Engineer: The target is the toluene tolerance protein from Gammaproteobacteria.

Target sequence: MQRLSDSQFQQWRADANVLEQDHHGEKVLLLADGTMLKLFRRKSWFSKTVFFPPAQRFADNAAALRKLDIPCPQVINTYKLLNPYRSVVHYHPLAGETLRGLLNAEQSLEQLELFAKLAEFITSLHDKGVYFRSLHLGNIVLTPDGQLGLIDISDLRCLGRPLSRGMRNRNYRHLLRYEQDWAMTPNKILQLFQPSPRK

Starting binder: DSSFKKMFRRFLFFGKLLSKHNKKARILYEAFSEIIIKVLKKHKKKKKKGKGKDKDKKKKFDNYLKSRFVRIAALLLKLAQ

The predicted pose of the binder on its target:
Amino acid sequence: MQRLSDSQFQQWRADANVLEQDHHGEKVLLLADGTMLKLFRRKSWFSKTVFFPPAQRFADNAAALRKLDIPCPQVINTYKLLNPYRSVVHYHPLAGETLRGLLNAEQSLEQLELFAKLAEFITSLHDKGVYFRSLHLGNIVLTPDGQLGLIDISDLRCLGRPLSRGMRNRNYRHLLRYEQDWAMTPNKILQLFQPSPRK
Amino acid sequence: DSSFKKMFRRFLFFGKLLSKHNKKARILYEAFSEIIIKVLKKHKKKKKKGKGKDKDKKKKFDNYLKSRFVRIAALLLKLAQ
């Protein structure tokens, strides 16, 4: 990762739209050219983030997902920003809408197709060895050409083998964690989101 | 349209076969069938109340349904594997 000078960052920041922030500062910036910056703070010295900065994990995961033909953000570069320290990923966002907005509505043929598409997509992810701790409807995007893809990908893992049944169960619990995402979803449809029965 | 009726009968046949051997396919087949029946009932009501038999509107509706059948059938096959 290369250093991003304070002046270079402030030049980008001047016309940027802050899409996400918390009490530690800005997290996601939309730049004037339509690209994005995501800023990650350093956690404790004893965490994995000290050895594998989250921005580099984001970039490595994007490359791995591309090899698996899974739509995701396209990484341009990664940086270190100092004072305070942040690892930074610069990327082209994945175009489309999150499923959180699209599936939280009344039942329709289009909504049922999206549930079916989602069920197949997650089975495919797990068969391809993708374990994504932040798997939820806010991080799954329907692209304009009708494919599903992943965003906010720093905490996913590509195992290089199909996920075990235990890992699949855990990942479905992550998908279902936000009750409000599923409040309008019939219980019968929720049964799609579990591993297939053993034969 | 006979093309649409033929596709719908094929969907019913393959859906029944798949639902015997795959729980997720059964869930989707049943849910899709219920919604399709509601959509067809709504369309039949509009057709009875419509004065002019607008061939362009009927063709658009038939094409809409055909595209939905094709997409859902493909997804059911993927899930059944």

Analyst: All structures and outcomes here are computed, so real binding may differ.

Engineer: The first variant makes I35A and I36T in the binder's second helix. Ile35 touches the target's Ser108, Leu109 and Leu112, and Ile36 meets Leu109. What happens?

Analyst: Predicted binding is improved, making this the baseline. Ala35 keeps only Leu109, which Thr36 just grazes. Less bulk may let the helix settle better, though neither edit is tested alone.

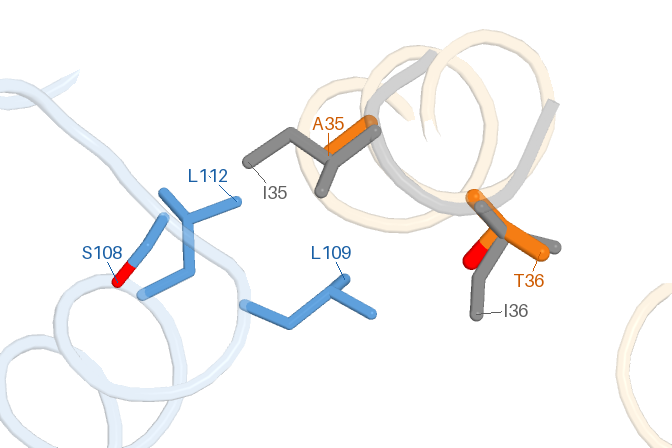
I35A and I36T beside Ser108, Leu109 and Leu112, with old side chains gray, new ones orange and target residues blue. In every panel, a dashed line is a polar contact in that particular model; the text follows the consensus of the predictions, so the two can differ.

Engineer: What about L65M, R68H and L79N in the third helix? On the target, Leu65 brushes Leu109, Arg68 touches Leu109 and Glu110 and salt-bridges Glu113, and Leu79 meets Ala119 and Glu120.

Analyst: The set is predicted to be helpful and becomes the baseline. Met65 makes no lasting contact, His68 keeps Leu109 and hydrogen-bonds to Glu113, and Asn79 bonds to the backbone of Ala116 and Glu120. The binder's Tyr64 also gains a bond to Glu110. These polar links may explain the gain.

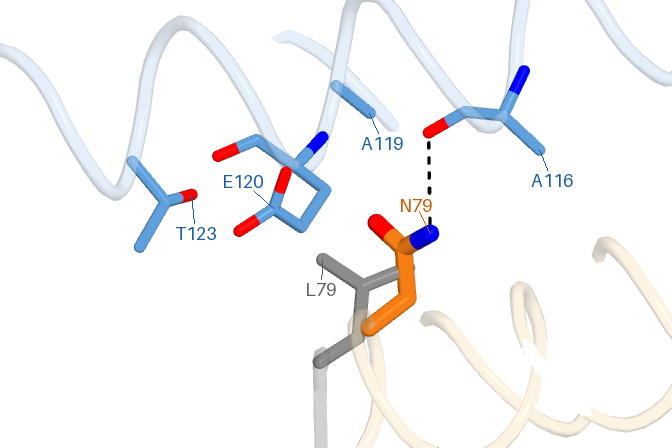
L79N near the target's Ala116, Ala119 and Glu120.

Engineer: And K24D with K78R? Lys24, in the second helix, hydrogen-bonds to the target backbone at Leu192 and Gln194, while Lys78, in the third, touches Glu120.

Analyst: This is a far poorer predicted binder, with no reliable placement on the target. Aspartate's short, acidic side chain cannot donate lysine's bonds to backbone carbonyls, which may be the cause.

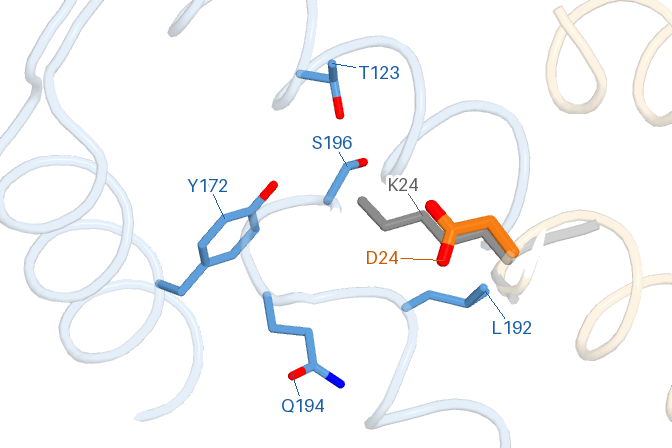
K24D near the target's Leu192 and Gln194.

Engineer: Take E30R, F32L and V39S, all in the second helix. Glu30 salt-bridges the target's Lys188, Phe32 lies against Leu112, Glu113 and Ala116, and Val39 touches Leu109.

Analyst: They are predicted to diminish binding sharply. Arg30 loses the bridge, Leu32 reaches only Leu112, and Ser39 hardly meets Leu109. Lost charge pairing and thinner hydrophobic packing could both contribute.

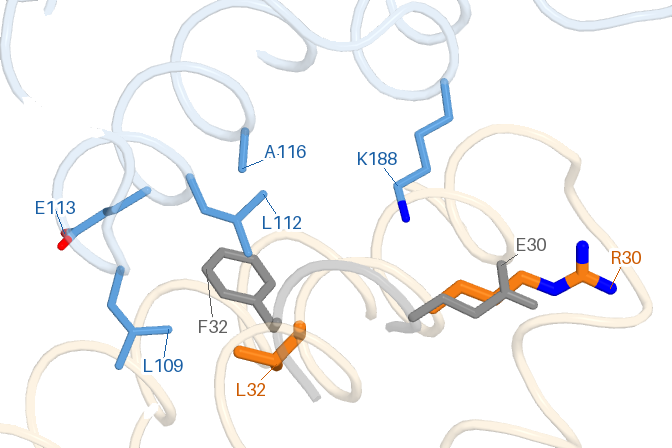
F32L and E30R with the target's Leu112, Ala116 and Lys188.

Engineer: How do I27F, F32I and N79L fare? Ile27, in the second helix, touches the target's Lys188, Ile189, Gln191 and Leu192. Phe32 covers Leu112 and its neighbours, and Asn79 holds its backbone bonds.

Analyst: Predicted binding is greatly reduced. Phe27 retains only Gln191, Ile32 scarcely reaches Leu112, and Leu79 touches Ala119 and Glu120 without hydrogen bonds. Swapping ring and branched shapes seems to spoil the fit.

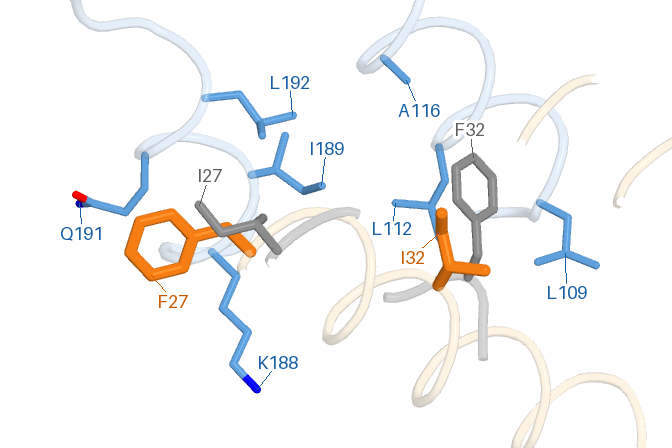
I27F and F32I with the target's Leu112, Gln191 and Leu192.

Engineer: Consider L28R, E30H and L75M. Leu28 rests on the target's Ala116 and Leu192, Glu30 pairs with Lys188, and Leu75, in the third helix, lies along Glu113, Ala116 and Lys117.

Analyst: The combination is predicted to be very harmful, and the binder finds no convincing position. Putting arginine's charge into a hydrophobic contact is a plausible cause.

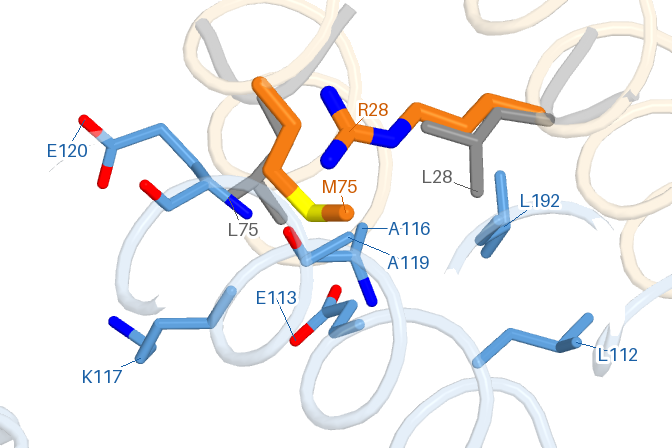
L28R and L75M laid onto the baseline's pose, near the target's Ala116, Lys117 and Leu192.

Engineer: What of K23S, H68K and N79I? Lys23 skims the target's Gln191 and Gln194, His68 bonds to Glu113, and Asn79 to the backbone of Ala116 and Glu120.

Analyst: Predicted binding is essentially unchanged, so the baseline stays. Ser23 loses contact, Lys68 salt-bridges Glu110 and Glu113, and Ile79 rests against Ala116 and Glu120. Asparagine's bonds appear dispensable here, perhaps offset by the new bridges.

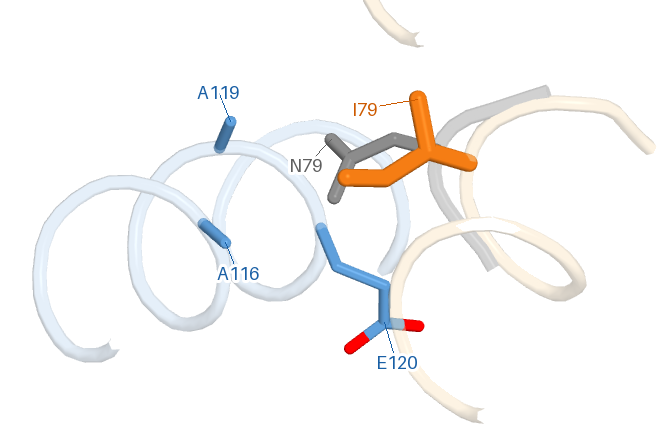
N79I beside the target's Ala116, Ala119 and Glu120.

Engineer: Suppose we pair F32A with N79K. Phe32 spans the target's Leu112, Glu113 and Ala116, and Asn79 bonds near Glu120.

Analyst: Predicted binding is reduced drastically, and no dependable complex emerges. Removing the ring probably leaves a hollow, though the lysine may share the blame.

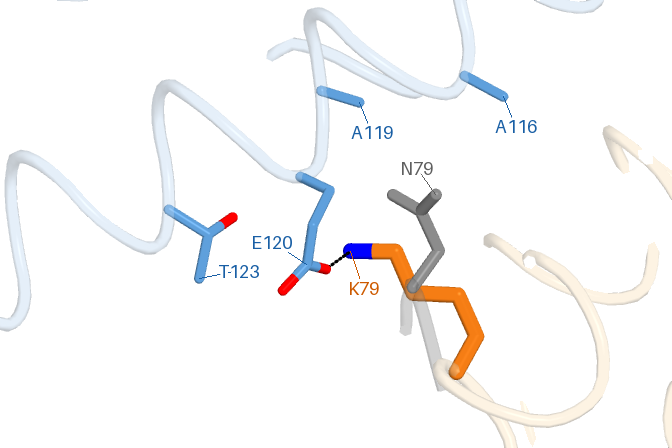
N79K near the target's Ala116, Glu120 and Thr123.

Engineer: And E30N with F32L, replacing the partner of the target's Lys188 and the ring over Leu112, Glu113 and Ala116?

Analyst: That makes a much poorer predicted binder. Asn30 is disengaged, Leu32 holds only Leu112, and the binder's Asn79 loses its backbone bonds. So a large drop occurs even with Val39 intact and no positive charge at 30.

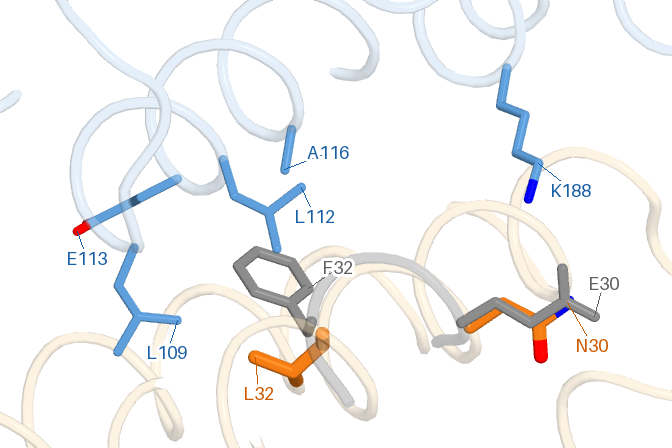
F32L and E30N with the target's Leu112, Ala116 and Lys188.

Engineer: What about E30N, A35F and V39S? Glu30 bridges to the target's Lys188, while Ala35 and Val39 both touch Leu109.

Analyst: These edits are predicted to be strongly harmful. Asn30 and Ser39 lose contact, while Phe35 spreads over Gln107, Ser108, Leu109 and Leu112. Its wider reach may not make up for those losses, or may itself crowd the helix.

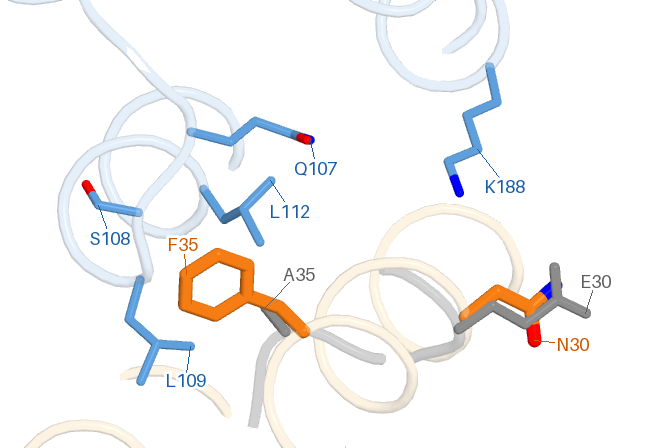
A35F and E30N with the target's Ser108, Leu109, Leu112 and Lys188.

Engineer: Try I27V, F32M and V39A. Ile27 sits against the target's Lys188, Ile189, Gln191 and Leu192, Phe32 against the Leu112 patch, and Val39 against Leu109.

Analyst: Predicted binding is heavily reduced. Val27 gives up Lys188, Met32 only brushes Leu112, and Ala39 falls short of the target. Staying hydrophobic seems insufficient when the side chains fill less space.

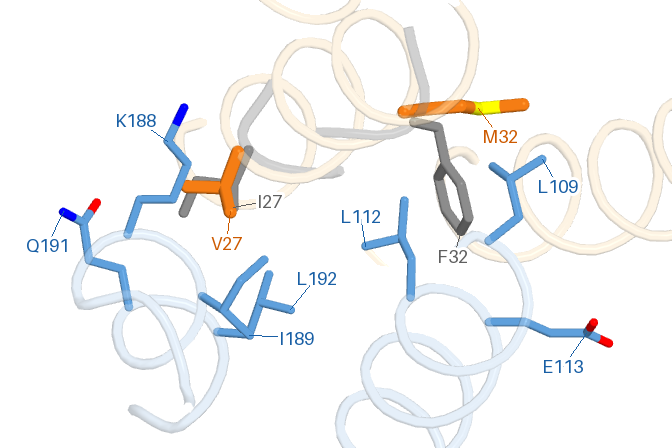
I27V and F32M with the target's Leu112, Lys188 and Leu192.

Engineer: How about F32I and Y64S? Phe32 covers the target's Leu112, Glu113 and Ala116. Tyr64, in the third helix, touches Leu109 and hydrogen-bonds to Glu110.

Analyst: The pair is predicted to diminish binding severely. Ile32 keeps just Leu112, and Ser64 has no stable partner. Both rings probably supply surface that smaller residues cannot.

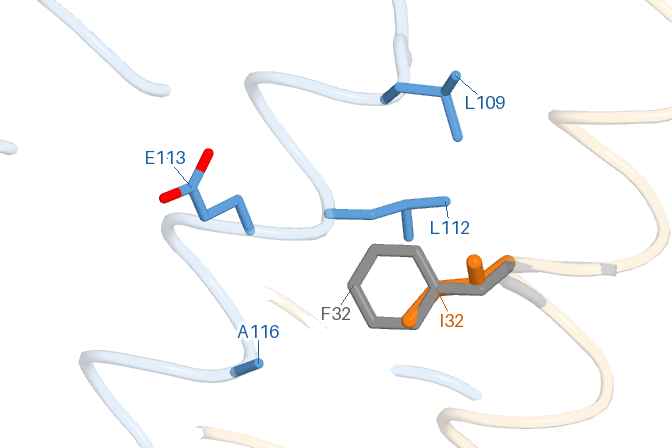
F32I with the target's Leu109, Leu112, Glu113 and Ala116.

Engineer: What do T36L, L40M and I72M do? Thr36 grazes the target's Leu109, Leu40 has no regular contact, and Ile72, in the third helix, just reaches Glu113.

Analyst: They are predicted to boost binding, and this becomes the baseline. Leu36 now sits against Leu109, Met72 touches Leu109 and Glu113, and Met40 stays uninvolved. Enclosing Leu109 from both helices likely outweighs the loss of the binder's Tyr64 bond to Glu110.

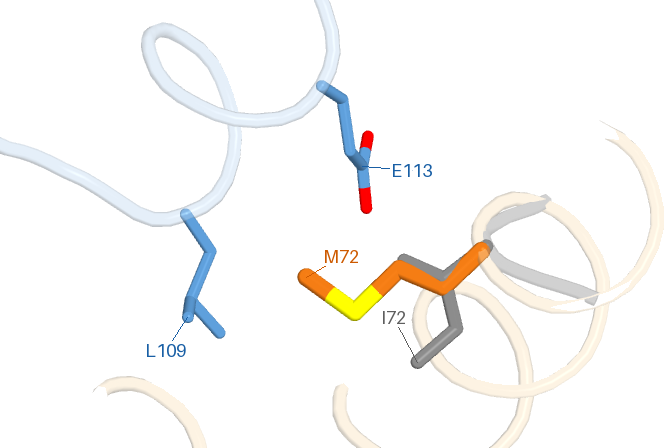
I72M beside the target's Leu109 and Glu113.

Engineer: Take I27W, E34Q and M72H. Ile27 meets the target's Lys188, Gln191 and Leu192, Glu34 has no consistent partner, and Met72 lies on Leu109 and Glu113.

Analyst: The result is a far poorer predicted binder whose placement is uncertain. Tryptophan may be too bulky at 27, and histidine too polar beside Leu109.

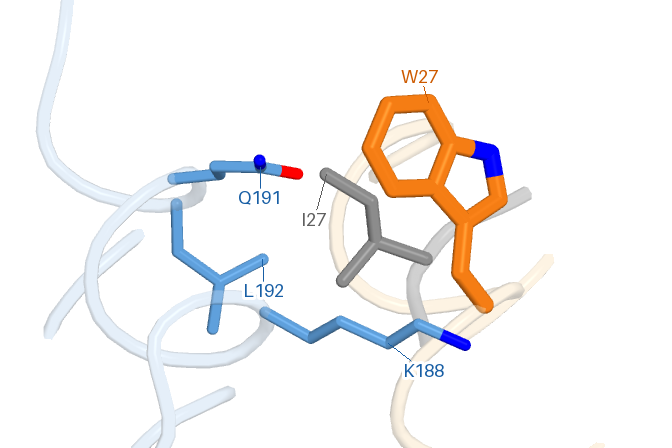
I27W near the target's Lys188, Gln191 and Leu192.

Engineer: And V39F, H68F and N79H? Val39 touches the target's Leu109, His68 touches Leu109 and Glu110 and bonds to Glu113, and Asn79 bonds to the Ala116 and Glu120 backbone.

Analyst: Together they are predicted to be very harmful. Both phenylalanines meet Leu109, but the Glu113 bond disappears, and His79 bonds only to Ala116. The binder's Tyr64 and Met72 lose Leu109, suggesting that the new rings crowd them out.

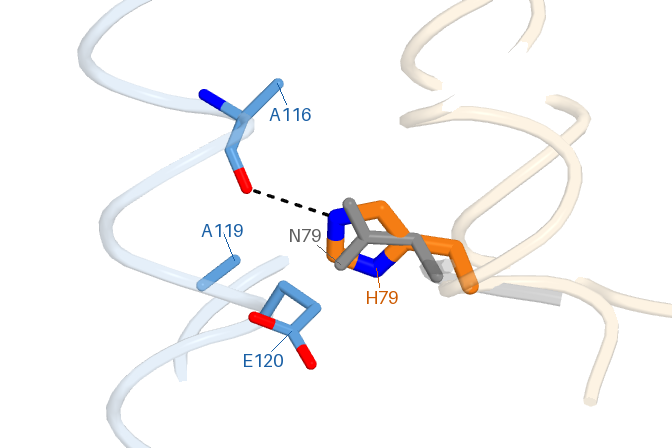
N79H beside the target's Ala116, Ala119 and Glu120.

Engineer: What about K24E and R71Q? Lys24 bonds to the target backbone at Leu192 and Gln194, and Arg71, in the third helix, salt-bridges Glu113.

Analyst: Predicted binding is greatly reduced. Glu24 still touches Leu192 but trades those bonds for one to Ser196, and Gln71 meets Glu113 without a bridge. Either lost positive charge could matter, and the drop echoes the K24D variant.

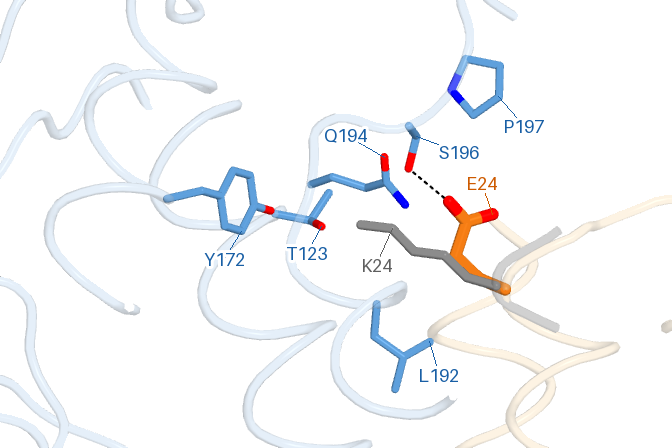
K24E near the target's Leu192, Gln194 and Ser196.

Engineer: Which design is best overall?

Analyst: The baseline carrying I35A, I36L, L40M, L65M, R68H, I72M and L79N. It is a far better predicted binder than the start, with a confidently modelled interface.

Final binder: DSSFKKMFRRFLFFGKLLSKHNKKARILYEAFSEALIKVMKKHKKKKKKGKGKDKDKKKKFDNYMKSHFVRMAALLLKNAQ

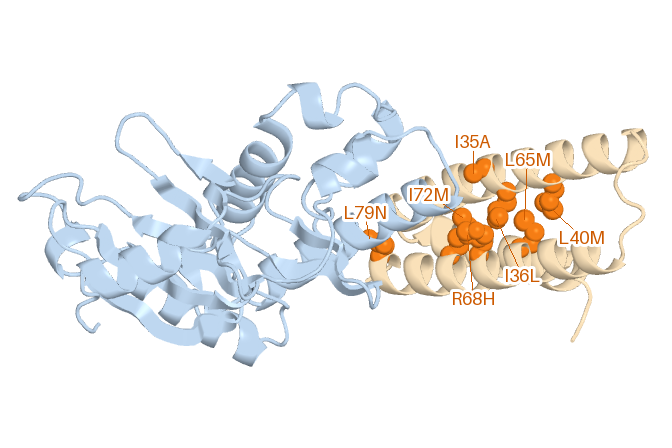
The final complex, with the target pale blue, the binder pale orange and side chains that differ from the start as orange spheres.

Engineer: What does this target want from a binder?

Analyst: Edits always come in groups, so individual preferences are inferred. The predictions favor hydrophobic cover of the target's Leu109 by binder Leu36, Val39, Tyr64 and Met72, with a small residue at 35. They favor Phe32 against Leu112, since every variant replacing it fares much worse, and aliphatic Ile27, Leu28 and Leu75 along the surface around Leu192 and Ala116.

For polar contacts, they favor Lys24 at the target backbone of Leu192 and Gln194, Arg71 at Glu113, and histidine or lysine at 68. Asparagine suits 79, though isoleucine is tolerated alongside Lys68. Glu30 seems worth keeping, although its bridge to the target's Lys188 is not among the final design's contacts. They disfavor acids at 24, a charge at 28, shrinking 32, 39 or 64, and added rings at 27 or around Leu109.